The surface covered by the binder lay mainly along one helix of citrate lyase ACP from Euryarchaeota and the loops at its ends, where exposed hydrophobic side chains sat beside charged ones. The binder was an 87-residue minibinder that faced it with two helices and their connecting loop.

Target sequence, possibly a single domain of the protein: MIKKIGESGDVKSKNDVYVKIEPSDKLVIKVETPLFDLFGEKITEEVKEVLDEFNIKKAFVTVIEKNALDFVLQARVEDALRNALGERDEVQT

Starting binder sequence: SEADIPDSELTMDVIARFVPERIEQLRGVIAGGVKFSARDIEVIQHVLKKSVRRLLKRLQASEGEKAALRERLEGVLDAEKERLLAQ

Folding the sequences together gives this model.
């Protein structure tokens, strides 16, 4: 369960991404990217995959992406999520 | 079970051998001015390590499939050889 606001990244950086995760009664994922028609769905799916890893069903996720690498996006989502959970648990596979 | 790479051996040098394009891309982003903290780098390495593990599991499954296919082909060739010898 999301306990507080968690953030990762910098809204001003090129080739990076900013992720904010907040408590919510439902799953909402808002994505801002220069080429939304091409990449918006993929970015949304990548966010959902990270949330699913942590078994999170309800969250308000904001993604502001500026041509970030896909694995950097995944890292920022995971980092923001750990901050929003109030813990620094290591993800095991 | 095949010889898996333990977590302690999945260093950035090892990761770079499996996903060199991702390492080059990351270096380019850092050279372009993106600043990553030590924590950011740890999380990125964790994500890359997961990618390498997924790749290794696919390679192991592919080798098993190749072995099974070779066994079937060998059986077909043996059957054809027996048919020819029976002429």
């Amino acid at each position: 369960m999301i306990k507080k606001i968690g953030e990762s990244g910098d809204v001003k950086s090129k080739n990076d991404v900013y992720v904010k995760i907040e408590p919510s009664d439902k799953l909402v994922i808002k994505v801002e990217t220069p080429l939304f028609d091409l990449f918006g769905e993929k970015i949304t799916e990548e966010v959902k995959e990270v949330l699913d890893e942590f078994n999170i069903k309800k969250a308000f996720v904001t993604v502001i992406e500026k041509n970030a690498l896909d694995f950097v996006l995944q890292a920022r989502v995971e980092d923001a999520l750990r901050n929003a959970l109030g813990e620094r648990d290591e993800v095991q596979t | 079970s095949e010889a898996d790479i333990p977590d302690s051996e999945l260093t950035m040098d090892v990761i770079a051998r499996f996903v060199p394009e991702r390492i080059e891309q990351l270096r380019g982003v850092i050279a372009g001015g993106v600043k990553f903290s030590a924590r950011d780098i740890e999380v990125i390495q964790h994500v890359l390590k997961k990618s390498v593990r997924r790749l290794l599991k696919r390679l192991q499954a592919s080798e098993g499939e190749k072995a099974a296919l070779r066994e079937r082909l060998e059986g077909v060739l043996d059957a054809e050889k027996e048919r020819l010898l029976a002429q």

All structures, and all verdicts on whether binding improved, weakened or held steady, came from computation rather than measurement. Each variant carried replacements in the binder and was compared with the parent sequence, the best design up to that point.

Changing lysine 35 to tryptophan and histidine 46 to tryptophan was expected to hurt binding. Loop position 35 only grazed the target's Arg76 with either side chain. On the second helix, His46 had rested against the target's Val91, whereas tryptophan merely brushed Glu78 and Arg82, so the larger ring may have fitted poorly. The parent sequence stayed.

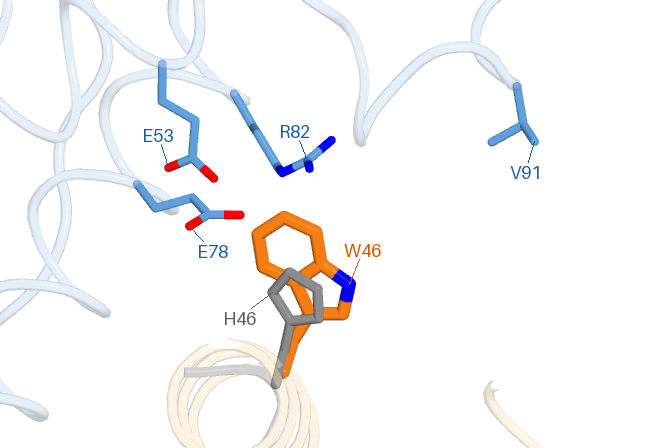
Histidine 46 to tryptophan near the target's Glu78, Arg82 and Val91, with the old side chain gray, the new one orange and target residues blue. Throughout, dashed lines are the polar contacts of just the one model drawn; a bond that most other predictions lack is treated as absent in the text.

Glutamine 25 to isoleucine with valine 43 to leucine was also expected to hurt, and was dropped. Gln25, on the first helix, had lain against the target's Leu69, and Val43, on the second, against Ala75 and Glu78. The variant had no reliable bound structure, leaving it unclear which replacement was responsible.

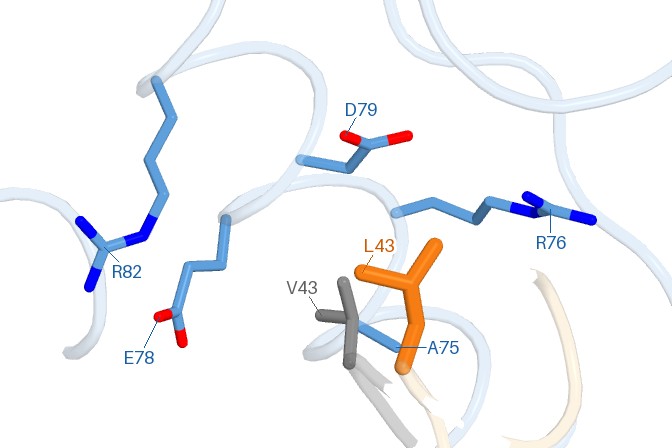
Valine 43 to leucine beside the target's Ala75, Glu78 and Asp79.

Arginine 39 to serine, aspartate 40 to arginine and isoleucine 44 to glutamate, all on the second helix, were expected to hurt greatly. Arg39 and Asp40 had formed salt bridges with the target's Asp79 and Arg76, respectively, and Ile44 had touched its Phe71. No dependable complex emerged, plausibly because arginine now faced arginine and an acid sat against an aromatic ring. None was kept.

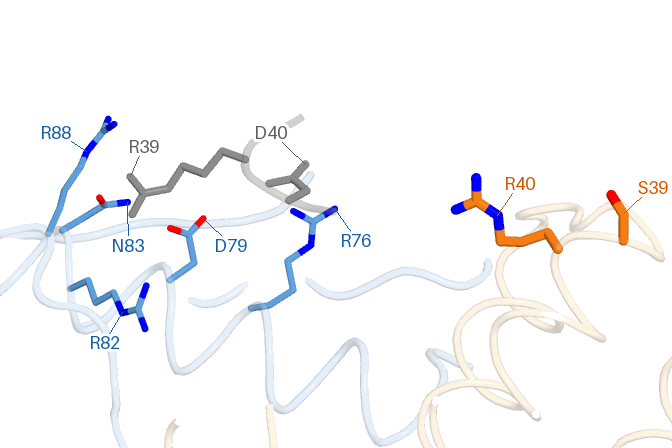
Arginine 39 to serine and aspartate 40 to arginine, overlaid on the parent's pose near the target's Arg76, Asp79 and Asn83.

Serine 8 to alanine, valine 43 to isoleucine and histidine 46 to arginine were expected to leave binding about the same. Loop position 8 made no lasting contact either way. Ile43 kept valine's contacts and reached the target's Asp79. Arg46 exchanged the target's Val91 for a salt bridge with Glu78, but sat near the like-charged Arg82, and the binder's Lys50 lost its own bridge to Glu78. Gains and losses may have cancelled, and the parent sequence stood.

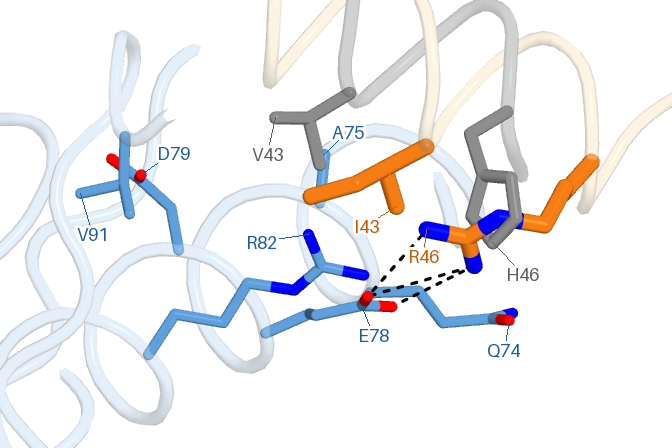
Valine 43 to isoleucine and histidine 46 to arginine among the target's Ala75, Glu78, Arg82 and Val91.

For valine 29 to alanine with lysine 35 to arginine, the expectation was a large loss. Val29, on the first helix, had nestled against the target's Asn15 and Leu69, while Lys35 hardly met the target. Losing valine's hydrophobic bulk seemed the likelier cause, although the variant could not be placed with confidence. It was discarded.

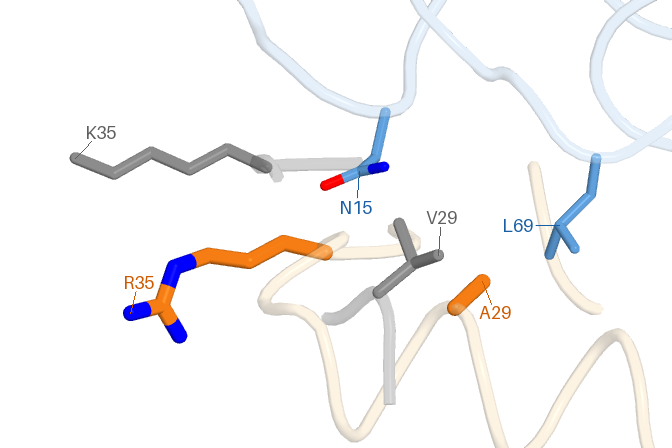
Valine 29 to alanine and lysine 35 to arginine, superposed on the parent's pose, with the target's Asn15 and Leu69.

Arginine 22 to glutamine plus aspartate 40 to glutamate was expected to hurt badly and was not retained. Arg22, on the first helix, had paired with the target's Asp70 and leaned on Phe71. Glutamate preserved the charge that Asp40 offered the target's Arg76, but its extra length may have spoiled the geometry. With no trustworthy pose, this remained conjecture.

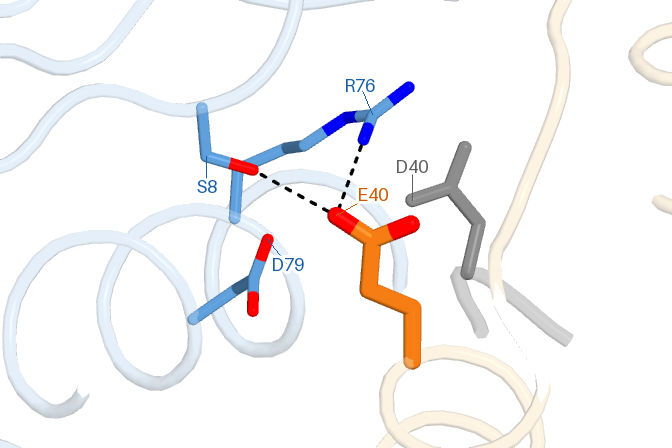
Aspartate 40 to glutamate near the target's Arg76 and Asp79.

Arginine 39 to glutamate together with valine 43 to arginine was expected to help greatly. Glu39 formed a salt bridge with the target's Arg88, where arginine had met a like charge, though it now lay near Asp79. Arg43 bridged to the target's Glu78 and Asp79 despite the nearby Arg82 and Arg88. The pair appeared to complement this mixed patch of charges. The binder's Ser1 and Asp4 also engaged the target's Asp70 and Lys42, respectively, while its Arg22 lost the bridge to Asp70. This variant became the parent sequence.

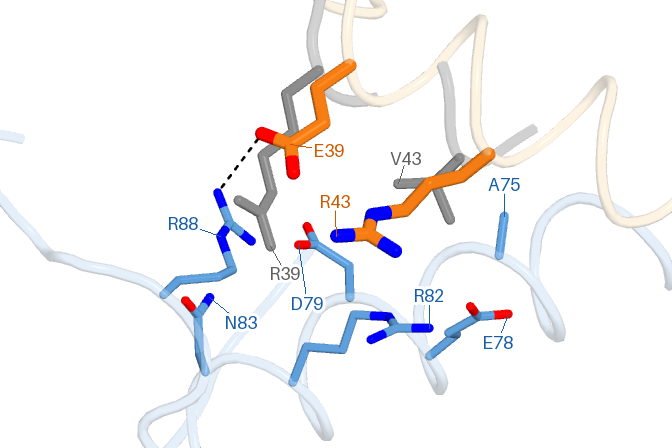
Valine 43 to arginine and arginine 39 to glutamate facing the target's Glu78, Asp79, Arg82 and Arg88.

Serine 1 to alanine, glutamate 39 to glutamine and arginine 43 to glutamine were expected to hurt severely. At the binder's N-terminus, Ser1 had made a backbone hydrogen bond with the target's Asp70. The neutral glutamines could not reproduce the salt bridges to the target's Arg88, Glu78 and Asp79, which may explain why no convincing complex formed. The parent sequence remained.

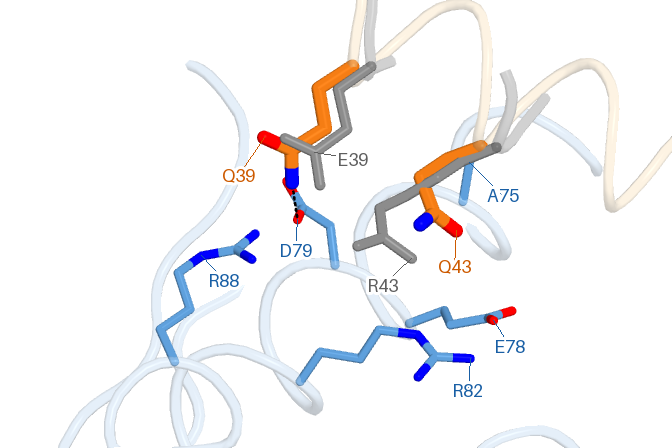
Arginine 43 to glutamine and glutamate 39 to glutamine by the target's Glu78, Asp79 and Arg88.

Phenylalanine 36 to isoleucine, arginine 43 to serine and leucine 48 to glycine were expected to do substantial harm. Phe36, in the connecting loop, had covered the target's Val72 and Arg76, and Leu48, on the second helix, had touched Phe71. The replacements stripped away hydrophobic surface and the charge of Arg43, and glycine may have loosened the helix. The pose was uncertain, and none carried forward.

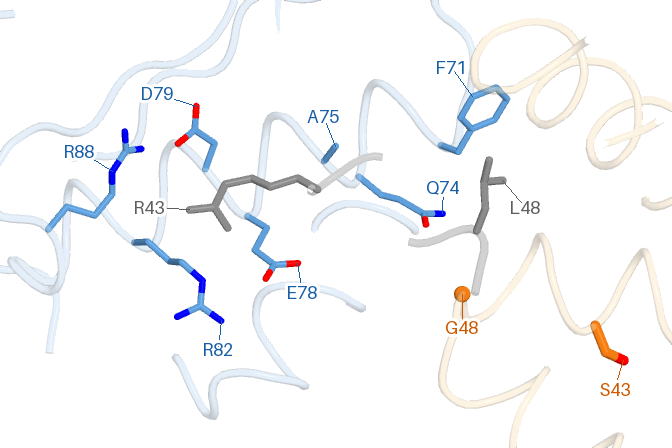
Arginine 43 to serine and leucine 48 to glycine, set on the parent's pose near the target's Phe71, Glu78 and Asp79.

Glutamate 39 to arginine with arginine 54 to lysine was expected to hurt. Arg39 forfeited the bridge to the target's Arg88 and lay against the like-charged Arg82, while position 54, on the second helix, lost a faint contact with Gln74. The binder shifted, its Arg43 pairing with the target's Glu53 and its Ser1 and Asp4 losing their polar links. Arginines at both 39 and 43, a helical turn apart, may have concentrated too much positive charge. The parent sequence was kept.

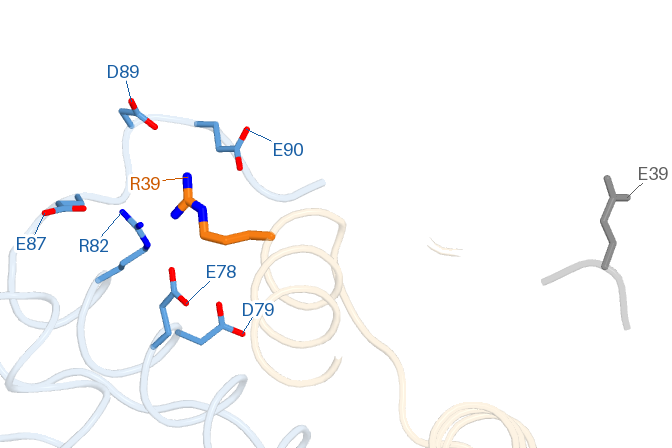
Glutamate 39 to arginine, with the old binder laid onto the new pose, near the target's Glu78, Asp79 and Arg82.

Valine 34 to tyrosine and valine 47 to methionine were together expected to hurt heavily, and were set aside. Val34, in the loop, had fitted against the target's Asn15 and Asp16, and Val47, on the second helix, against Phe71, Gln74 and Ala75. Either larger side chain could have crowded its site, but there was no reliable pose to show it.

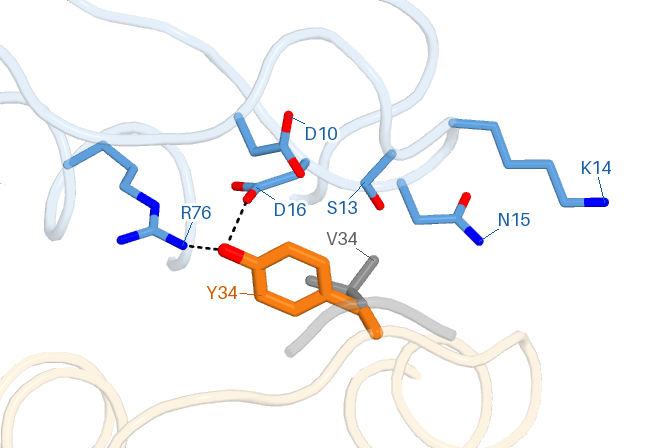
Valine 34 to tyrosine beside the target's Lys14, Asn15 and Asp16.

Serine 1 to threonine, arginine 22 to tryptophan and aspartate 40 to tyrosine were likewise expected to hurt greatly. Ser1 and Arg22 had touched the target's Asp70 and Phe71, respectively. Tyrosine removed the charge that paired with the target's Arg76, a plausible contributor, though the binder's placement was too uncertain to confirm it. The parent sequence stayed.

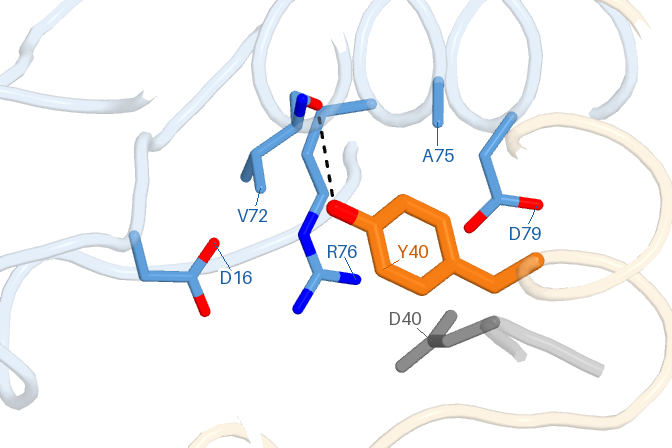
Aspartate 40 to tyrosine near the target's Val72, Arg76 and Asp79.

Arginine 43 to valine with glutamine 45 to phenylalanine was expected to help considerably. Val43 gave up the salt bridges and settled against the target's Ala75, and the binder's Gly33 gained a backbone hydrogen bond to the target's Ser13. Position 45, on the second helix, had no persistent target contact before or after. The contacts did not readily explain so large a gain, and phenylalanine may have acted through the binder's own fold. The variant became the parent sequence.

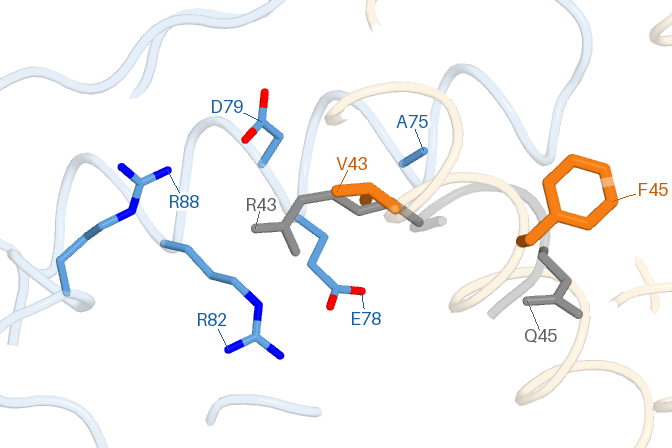
Arginine 43 to valine and glutamine 45 to phenylalanine, with the target's Ala75, Glu78 and Asp79.

Threonine 11 to serine, methionine 12 to proline and glutamate 39 to arginine were expected to help, and were carried forward. Glu39 had by then only skimmed the target's Arg88, whereas Arg39 bridged to Asp79 and hydrogen-bonded to the backbone of Asp89. The binder's Glu42 and His46 also met the target's Val91, although its Gly33 lost Ser13 and its Val47 lost Phe71. Arginine perhaps suited position 39 better with valine at 43. Positions 11 and 12 stayed clear of the target, but proline might have steadied the start of the first helix.

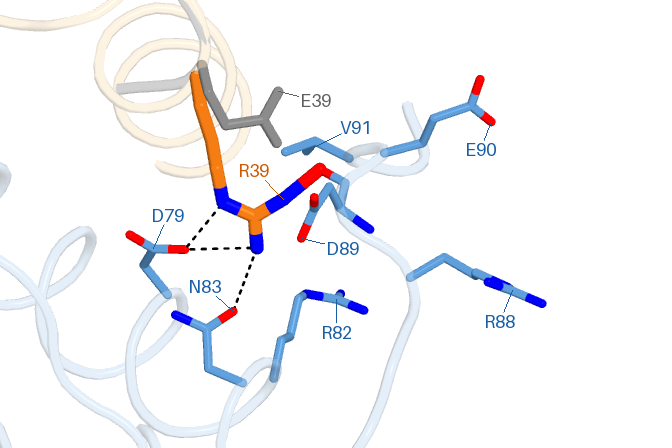
Glutamate 39 to arginine among the target's Asp79, Arg88, Asp89 and Val91.

Little change was expected from leucine 26 to isoleucine with glutamate 42 to histidine. Position 26, on the first helix, still touched the target's Phe71, and position 42, on the second, still touched Val91. Both sites apparently tolerated these side chains, and the parent sequence was retained.

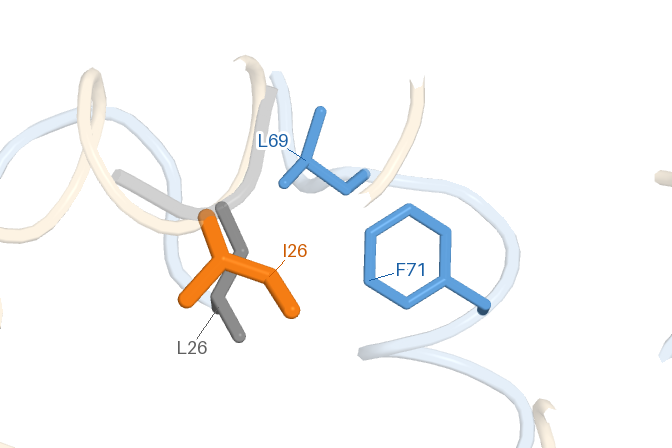
Leucine 26 to isoleucine next to the target's Leu69 and Phe71.

Glutamine 25 to glutamate, phenylalanine 36 to histidine and leucine 48 to valine were expected to hurt sharply. Glu25 kept the target's Leu69 but lost Phe71, and His36 lost Val72 and scarcely reached Arg76. Val48 still met the target's Phe71. Thinner, more polar cover over the hydrophobic patch probably contributed, and the variant was dropped.

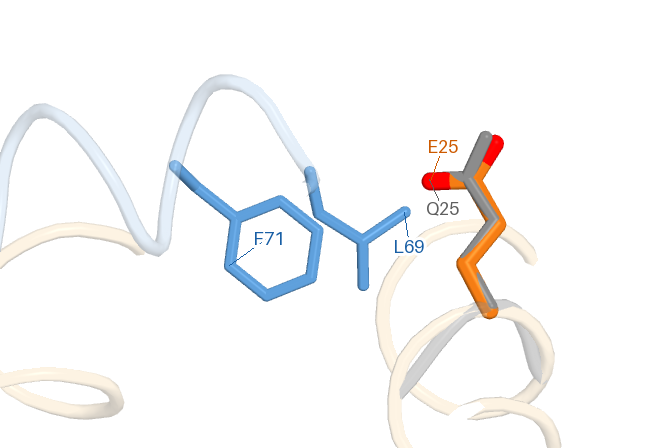
Glutamine 25 to glutamate beside the target's Leu69 and Phe71.

The best design overall was the variant that introduced Ser11 and Pro12 and restored Arg39: SEADIPDSELSPDVIARFVPERIEQLRGVIAGGVKFSARDIEVIFHVLKKSVRRLLKRLQASEGEKAALRERLEGVLDAEKERLLAQ

It had a confidently modelled interface and was expected to bind far better than the start. Yet it differed only at Ser11, Pro12 and Phe45, none of which steadily touched the target, suggesting an indirect benefit.

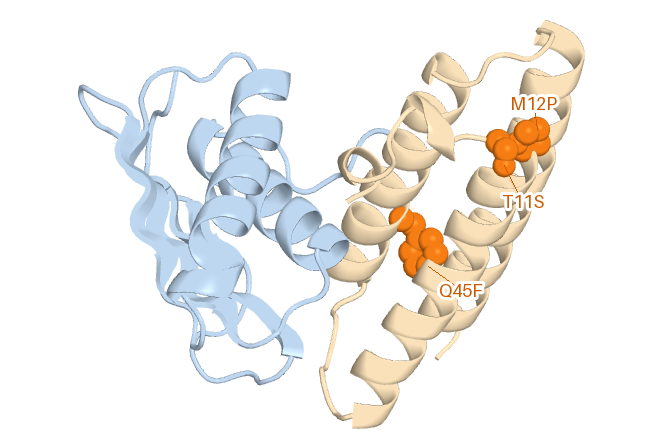
The final complex, with the target pale blue, the binder pale orange and side chains that differ from the start as orange spheres.

The predictions favored hydrophobic cover for the target's Leu69, Phe71, Val72 and Ala75. The binder supplied it with Val29, Phe36, Ile44, Leu48 and leucine or isoleucine at 26, supported by Arg22 and an uncharged Gln25. Compact valines were preferred at 34, against the target's Asn15 and Asp16, and at 47, against Gln74 and Ala75.

Around that patch, the predictions favored the binder's Asp40 opposite the target's Arg76, Lys50 opposite Glu53 and Glu78, and His46 against Val91. Binder positions 39 and 43 seemed best chosen together: valine at 43 accompanied either arginine or glutamate at 39, while arginine at 43 fared better with glutamate. Although no replacement was tested alone, the predictions argued against arginines at both positions, replacing Asp40, shrinking the hydrophobic anchors or making them polar, and adding bulk at 34 or 47.